# One Mutation at a Time: A Minibinder Against a Bacterial Carrier Domain

The target is a carrier domain-containing protein from Bacteria.

Target sequence: MSEITLDRLVTVIRECAGDSDEFDLDGDILDVTFEELGYDSLALLEISARLQEEFGATVSETEMETPRITLRLLNEAVRSDADRTDADRTDSSEVAA

Starting binder sequence: SPPMFTEKQLFEILKTLIAILPTLAIRRKNGVATEEELELERILTAIYAILRAEYRRQKRARQ

A model of the two together, with the target as the first chain:
Amino acid sequence: MSEITLDRLVTVIRECAGDSDEFDLDGDILDVTFEELGYDSLALLEISARLQEEFGATVSETEMETPRITLRLLNEAVRSDADRTDADRTDSSEVAA
Amino acid sequence: SPPMFTEKQLFEILKTLIAILPTLAIRRKNGVATEEELELERILTAIYAILRAEYRRQKRARQ
Repeated sequence: MSEITLDRLVTVIRECAGDSDEFDLDGDILDVTFEELGYDSLALLEISARLQEEFGATVSETEMETPRITLRLLNEAVRSDADRTDADRTDSSEVAA
Repeated sequence: SPPMFTEKQLFEILKTLIAILPTLAIRRKNGVATEEELELERILTAIYAILRAEYRRQKRARQ
């Protein structure tokens, strides 16, 4: 239910690394690479660390090619943690029975 | 005189600090950090700020 949106990702990007010189981050940037947006490897490391802090999601900076890919990885990581927790509780109840 | 660290060395140090500092911050925020961990966080945070500034300075100088 609580999907991580592009707007939230953009907020993290701005807080860590500021605006892009060539693109409006509020525009259509889903398929623009972070390199094209002007973010270097250190910026991506800082963003990755902040995403882990805010969302508990481990997304490697080397996997973060575009905002679309980054959002997918973030939401998969958050859903995987939620599913594992629910599955563990459900499996223990039903399987043991 | 040459700088103490090259740009590549600064990046690798910063990468290591980025891997460590969030864990220390989480432990502090959750109230489970030891006094030694709190001091380590303070020291590493100061080092991070200094090295990040130097890394950015070296990158600007290459441009």

Every structure and every verdict on binding below was computed; none of it was measured in a laboratory.

## L14I and Y48F

The first variant carried two mutations, L14I in the binder's first helix and Y48F in its second, and it was computed to be unfavorable compared with the starting design. The starting design therefore remained the best design so far.

Binder L14 rested against target L42, and I14 kept that contact. At position 48, the binder's tyrosine had made a hydrogen bond to target E46, while F48 only lay against the same residue. Phenylalanine has no hydroxyl group, so a lost polar interaction with an acidic residue may explain the result. Because the two mutations were made together, L14I could also have contributed.

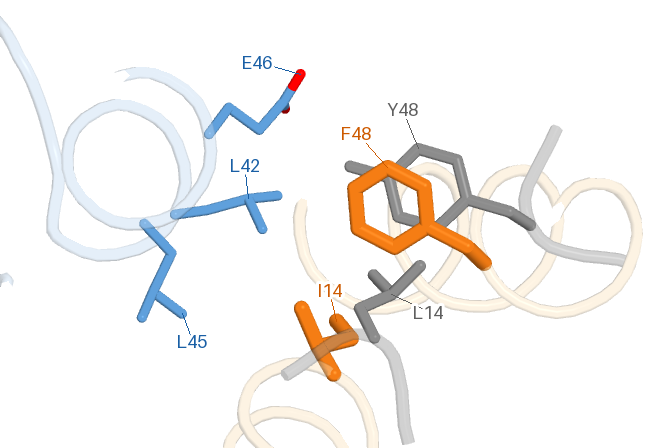
L14I and Y48F in close-up, with the old side chains in gray, the new ones in orange, and target residues L42, L45 and E46 in blue. In every panel, a dashed line is a polar contact in that particular model; the text goes by what most predictions agree on, which may be fewer bonds.

## R56Y

This variant replaced an arginine in the binder's second helix with tyrosine, R56Y, and was computed to be strongly favorable. It became the best design so far, and Y56 was carried forward.

R56 had formed a salt bridge with target D40, which sits in a loop. Y56 gave up that charge pairing but made a hydrogen bond to D40 and also lay against both D40 and target L42. The likely advantage is that tyrosine is both polar and aromatic, so it could serve an acidic residue and a greasy one together. Elsewhere, binder I18 gained contacts with target E46 and A49, and binder P22 gained one with A49.

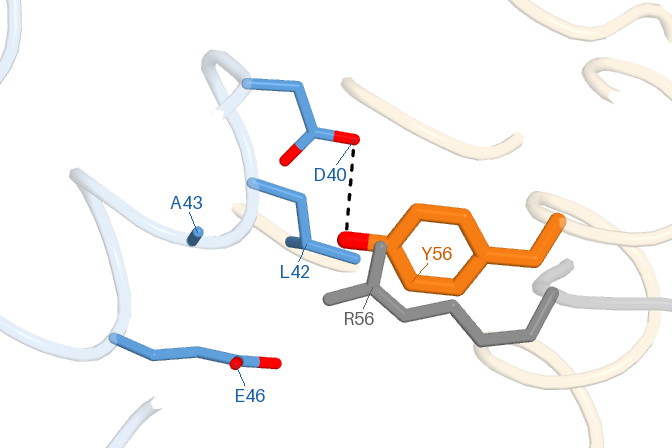
R56Y in close-up, with target residues D40, L42, A43 and E46.

## I18F

Here an isoleucine in the binder's first helix became phenylalanine, I18F, and the variant was computed to be unfavorable. The best design so far kept its isoleucine.

The listed contacts do not explain this. I18 had touched target L45, E46 and A49, and F18 touched the same three. Phenylalanine is bulkier than isoleucine, so crowding is a possible cause, but the model does not show it directly. The case is a useful warning that an unchanged set of neighbors does not guarantee an equally good predicted interface.

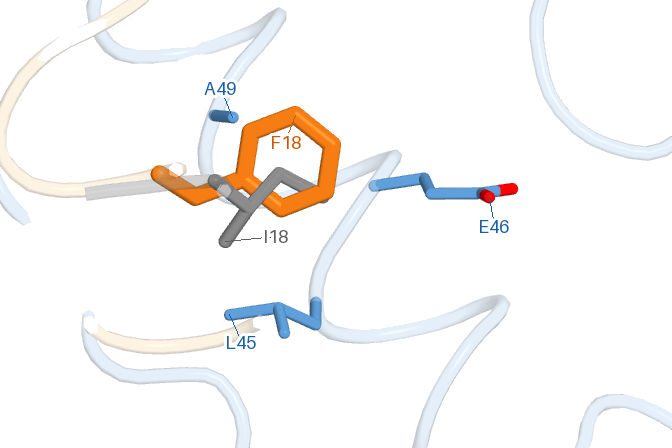
I18F in close-up, with target residues L45, E46 and A49.

## I18N and K29V

This variant paired two mutations in the binder's first helix, I18N and K29V, and was computed to be essentially neutral. With no gain to keep, the best design so far was left as it was.

N18 stayed in contact with target L45, E46 and A49, just as I18 had. The visible change was at position 29, where K29 had formed a salt bridge with target E53 and V29 had no lasting contact with the target. Valine carries no charge, so it could not replace that pairing. The loss had little net effect on the prediction, perhaps because the salt bridge contributed little, although the two mutations could also have offset each other.

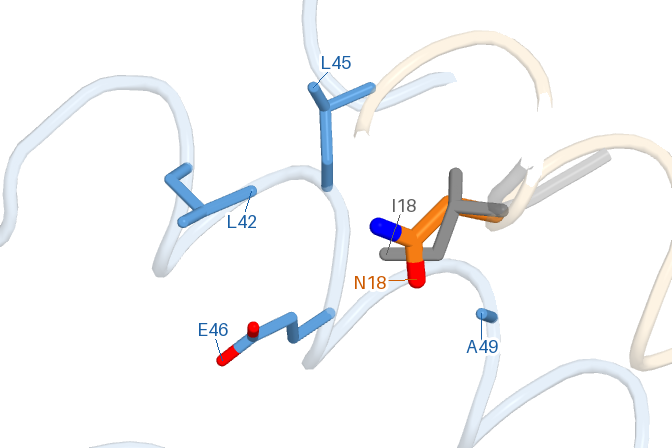
I18N in close-up, with target residues L42, L45, E46 and A49.

## K59T

A lysine in the binder's second helix was changed to threonine, K59T, and the variant was computed to be unfavorable. K59 stayed in the best design so far.

K59 had formed a salt bridge with target D40. T59 is shorter and uncharged, and it held no stable contact with the target. Losing a positive charge opposite an acidic residue is the simplest explanation. The contact between binder P22 and target A49 also disappeared, so the damage may not have been confined to position 59.

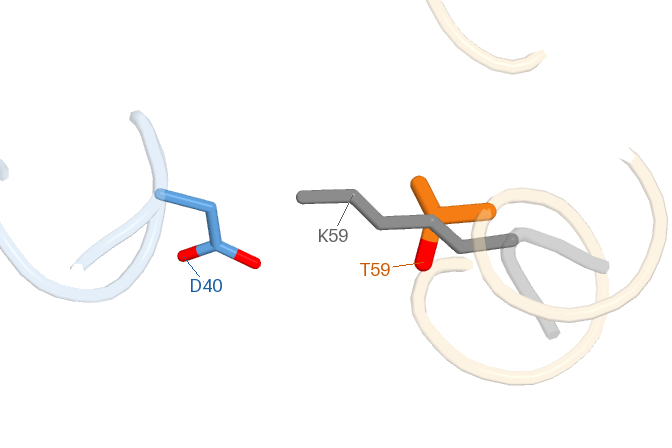
K59T in close-up, with target residue D40.

## K29Y

This variant placed a tyrosine in the binder's first helix, K29Y, and was computed to be about neutral. The best design so far did not change.

The salt bridge from K29 to target E53 was lost, and Y29 found no stable replacement. Several other contacts went too: binder K15 lost its salt bridge with target E61, and both I18 and P22 lost their contacts with target A49. That so many losses came with almost no change in the prediction is not explained by the contacts. It does suggest that the K29 salt bridge mattered less than its opposite charges would imply.

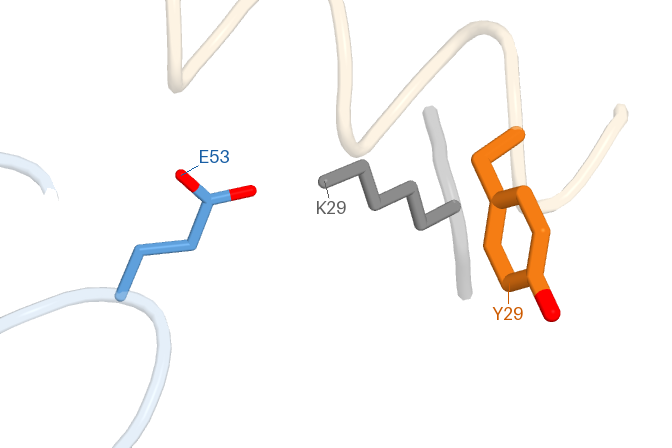
K29Y in close-up, with target residue E53.

## L14W

The leucine at position 14 of the binder's first helix became tryptophan, L14W, and the variant was computed to be strongly unfavorable. L14 was kept in the best design so far.

L14 had rested against target L42. With W14, the model no longer placed the binder reliably on the target, so there were no trustworthy new contacts to read. Tryptophan is much larger than leucine, and a likely reading is that this spot had no room for it. Being hydrophobic was not enough; size appeared to matter as well.

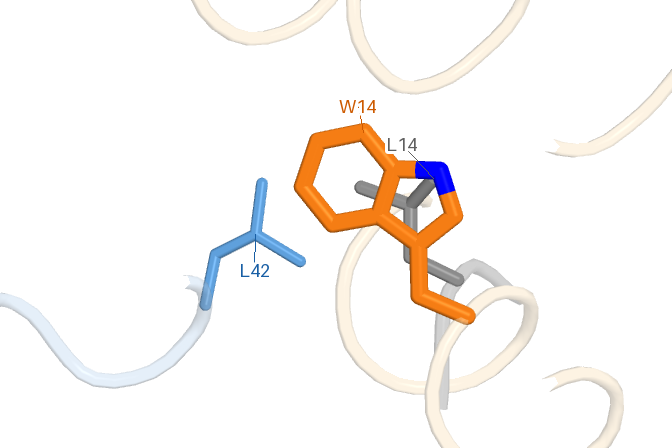
L14W in close-up, with target residue L42.

## P22L and I26H

Two mutations in the binder's first helix, P22L and I26H, were made together, and the variant was computed to be favorable. It became the best design so far, so L22 and H26 were both carried forward.

P22 had touched only target A49, whereas L22 reached A49, Q52 and E53. Leucine's longer, flexible hydrophobic side chain plausibly allowed that broader contact. Meanwhile, I26 had lain against target E53, and H26 made no lasting contact. Binder I18 also lost its contacts with target E46 and A49. The wider reach of L22 is the most visible gain, but this variant alone cannot show how the benefit was divided between the two mutations.

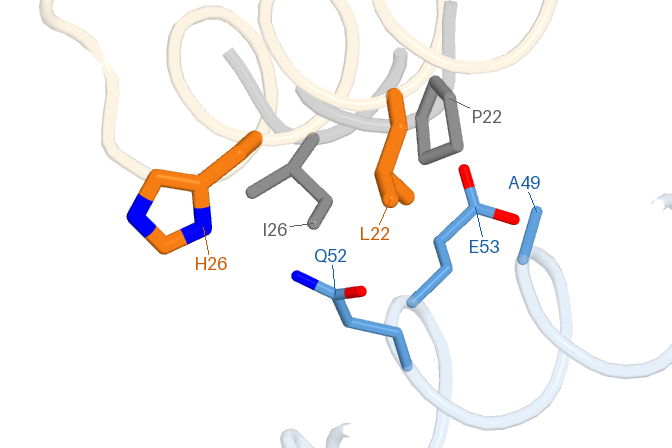
P22L and I26H in close-up, with target residues A49, Q52 and E53.

## L14K

Position 14 in the binder's first helix was changed from leucine to lysine, L14K, and the variant was computed to be strongly unfavorable. The best design so far kept L14.

The contact at stake was again the one between binder L14 and target L42. With K14, the model gave no dependable placement of the binder, so any contacts it drew could not be trusted. Lysine is long and positively charged, a poor match for a leucine neighbor, and that mismatch is the probable cause.

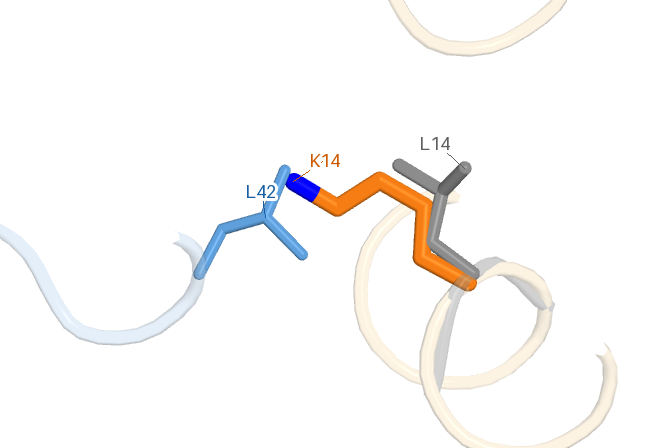
L14K in close-up, with the variant laid onto the earlier design's pose and target residue L42 shown.

## L22A

This variant shortened the side chain at position 22 in the binder's first helix, L22A, and was computed to be unfavorable. L22 remained in the best design so far.

L22 had touched target A49, Q52 and E53, and A22 held none of them. Alanine is still nonpolar but much smaller, so lost reach is the natural inference. The result also supports a useful role for L22 in the current design, although it says nothing about H26.

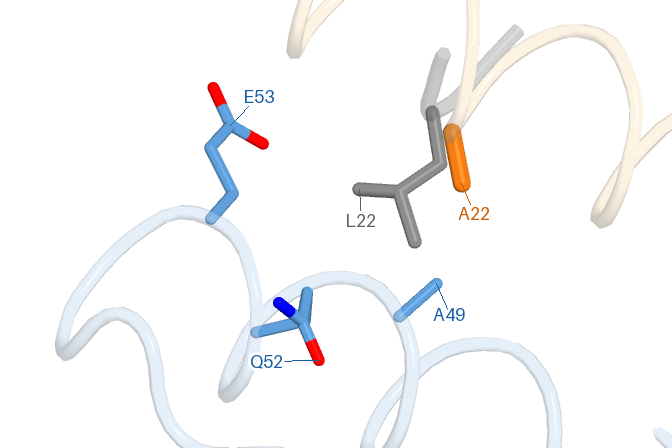
L22A in close-up, with target residues A49, Q52 and E53.

## F11W and L14M

Two hydrophobic residues in the binder's first helix were exchanged for other hydrophobic residues, F11W and L14M, and the variant was computed to be unfavorable. Neither mutation was carried forward.

On paper, little had changed. F11 had touched target S41, L42 and L45, and W11 touched all three. L14 had rested against target L42, and so did M14. The contacts therefore do not account for the result. The new side chains differ from the old in size and shape, so a poorer fit is possible, but the pair cannot show which mutation was responsible.

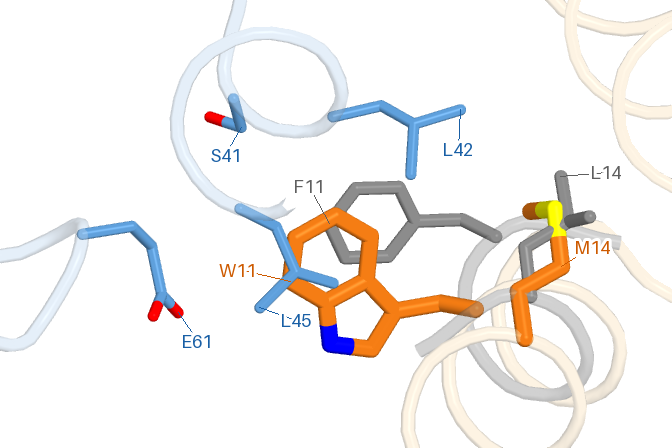
F11W and L14M in close-up, with target residues S41, L42, L45 and E61.

## Y56N

The tyrosine at position 56 in the binder's second helix became asparagine, Y56N, and the variant was computed to be unfavorable. The best design so far retained Y56.

Y56 had made a hydrogen bond to target D40 and lain against D40 and L42. N56 kept no stable contact with either. Asparagine is polar but smaller and has no aromatic ring, which probably left it unable to do the same work. Two contacts appeared elsewhere, binder I18 with target E46 and binder R52 with target L42, but they did not make up for the loss in the prediction.

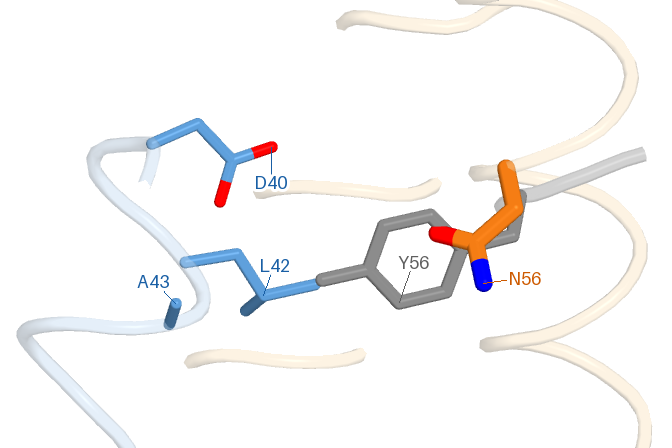
Y56N in close-up, with target residues D40, L42 and A43.

## F11M and K29F

This variant combined two mutations in the binder's first helix, F11M and K29F, and was computed to be unfavorable. The best design so far kept F11 and K29.

F11 had touched target S41, L42 and L45, while M11 touched only L42. At position 29, the salt bridge to target E53 was lost, and F29 gained no lasting contact. The narrower contact at position 11 may have mattered, since methionine lacks phenylalanine's broad aromatic ring. Still, K29F was not tested alone, so the blame cannot be assigned with confidence.

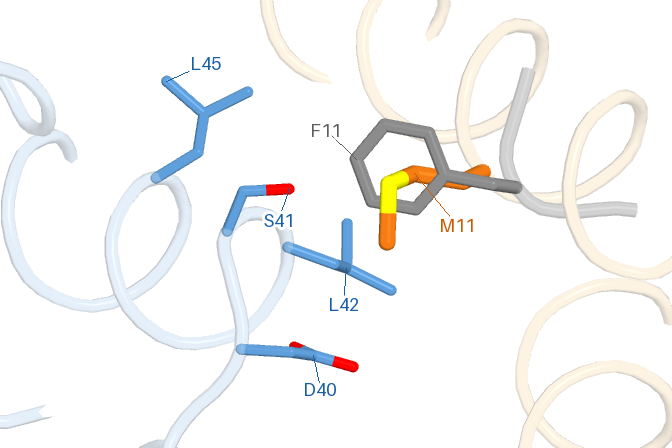
F11M in close-up, with target residues D40, S41, L42 and L45.

## A46G and Y56R

Two mutations in the binder's second helix, A46G and Y56R, were introduced together, and the variant was computed to be strongly unfavorable. Neither entered the best design so far.

Position 46 had no lasting contact with the target before or after the change. At position 56, the tyrosine's hydrogen bond to target D40 and its contacts with D40 and L42 gave way to a salt bridge between R56 and D40. Losing the contact with L42 may have hurt, but glycine can also loosen a helix, so this pair leaves the cause open.

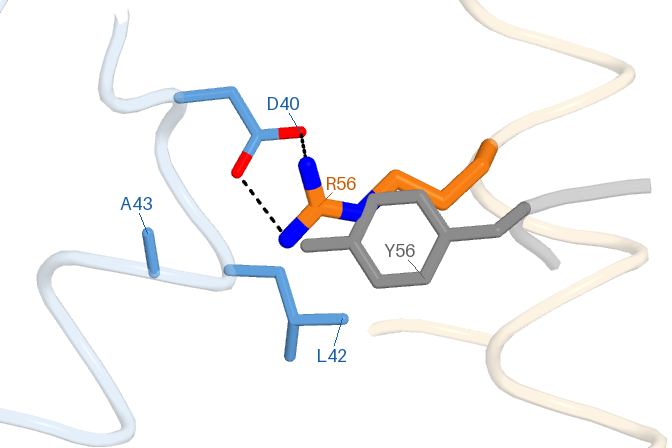
Y56R in close-up, from the variant that also carried A46G, with target residues D40, L42 and A43.

## Y56R

Here the second-helix mutation Y56R was made by itself, and the variant was computed to be strongly unfavorable. Y56 stayed in the best design so far.

R56 again formed a salt bridge with target D40 but lost the tyrosine's contact with target L42. Binder L22 also lost its contact with target E53. Y56R was thus enough to cause a large predicted setback without A46G. The probable lesson is that charge pairing with D40 did not replace a side chain that also suited L42, though the contacts do not fully explain so large a drop.

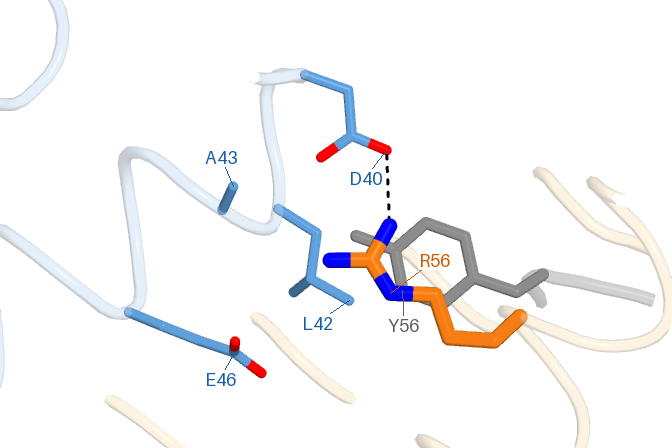
Y56R alone in close-up, with target residues D40, L42, A43 and E46.

## Y56L

This variant put leucine at position 56 in the binder's second helix, Y56L, and was computed to be unfavorable. Y56 was kept.

L56 still lay against target L42, but it lost the hydrogen bond to target D40 and the contact with that residue. Leucine is hydrophobic and cannot form a side-chain hydrogen bond, so it probably met only half of the site's needs. Binder K59 gained a further contact with D40, which did not restore the prediction.

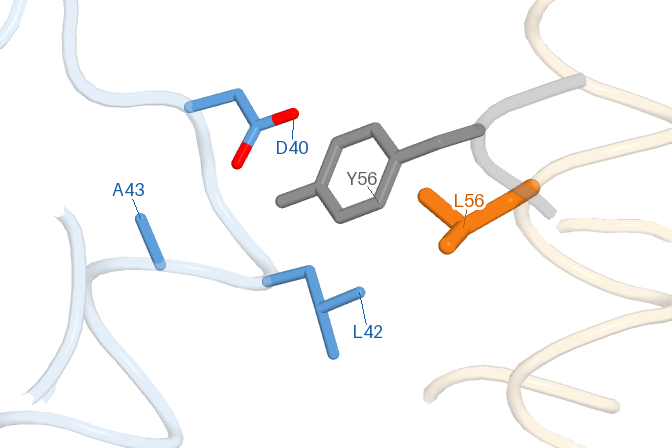
Y56L in close-up, with target residues D40, L42 and A43.

## The best design overall

The best design overall carried R56Y, P22L and I26H, and was computed to be strongly favorable compared with the starting design.

Final binder sequence: SPPMFTEKQLFEILKTLIAILLTLAHRRKNGVATEEELELERILTAIYAILRAEYYRQKRARQ

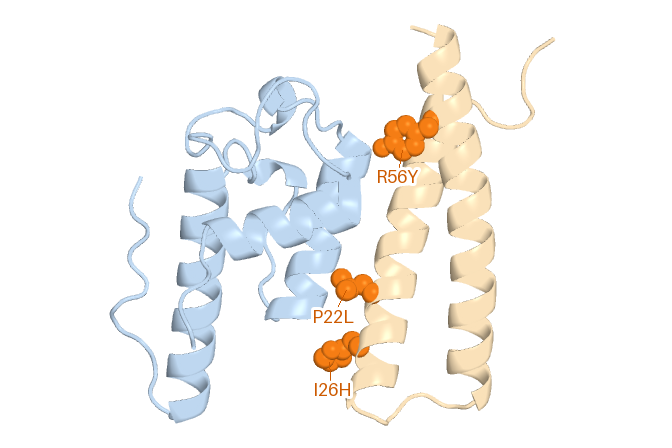
The whole final complex, with the target in pale blue, the binder in pale orange, and the side chains that differ from the start as orange spheres.

## What this target wants from a binder

The predictions favor a binder that covers the hydrophobic patch around target L42 and L45 while also answering the acidic residues beside it.

Position 56 gave the clearest lesson. Tyrosine, which touched both D40 and L42, was favored over arginine, asparagine and leucine. Arginine kept only the link to D40, leucine kept only L42, and asparagine kept neither. Nearby, the predictions favor a positive charge at position 59 to pair with D40, although threonine was the only alternative tried.

In the first helix, position 14 favors leucine against target L42. Tryptophan and lysine were both strongly disfavored, so large or charged side chains are best avoided there. Isoleucine and methionine appeared only alongside other mutations, so their own effects remain uncertain. Position 11 appears to suit phenylalanine, but its replacements were also tested only in pairs.

Position 22 favors a hydrophobic side chain long enough to reach A49, Q52 and E53; alanine was too small to hold those contacts. At position 18, phenylalanine was unfavorable, while asparagine was tolerated in a variant that also changed position 29. The safer course there is to avoid added bulk.

Not every salt bridge deserved equal protection. Replacing K29 with tyrosine was nearly neutral, despite the lost pairing with E53, which makes position 29 a reasonable place to explore. Y48 is worth keeping for its hydrogen bond to E46, but with some doubt, because its only replacement came paired with L14I. The value of H26 was never isolated either.

The broader lesson is to match the whole neighborhood rather than a single charge or a single greasy contact, and to remember that similar contacts can still come with a worse prediction.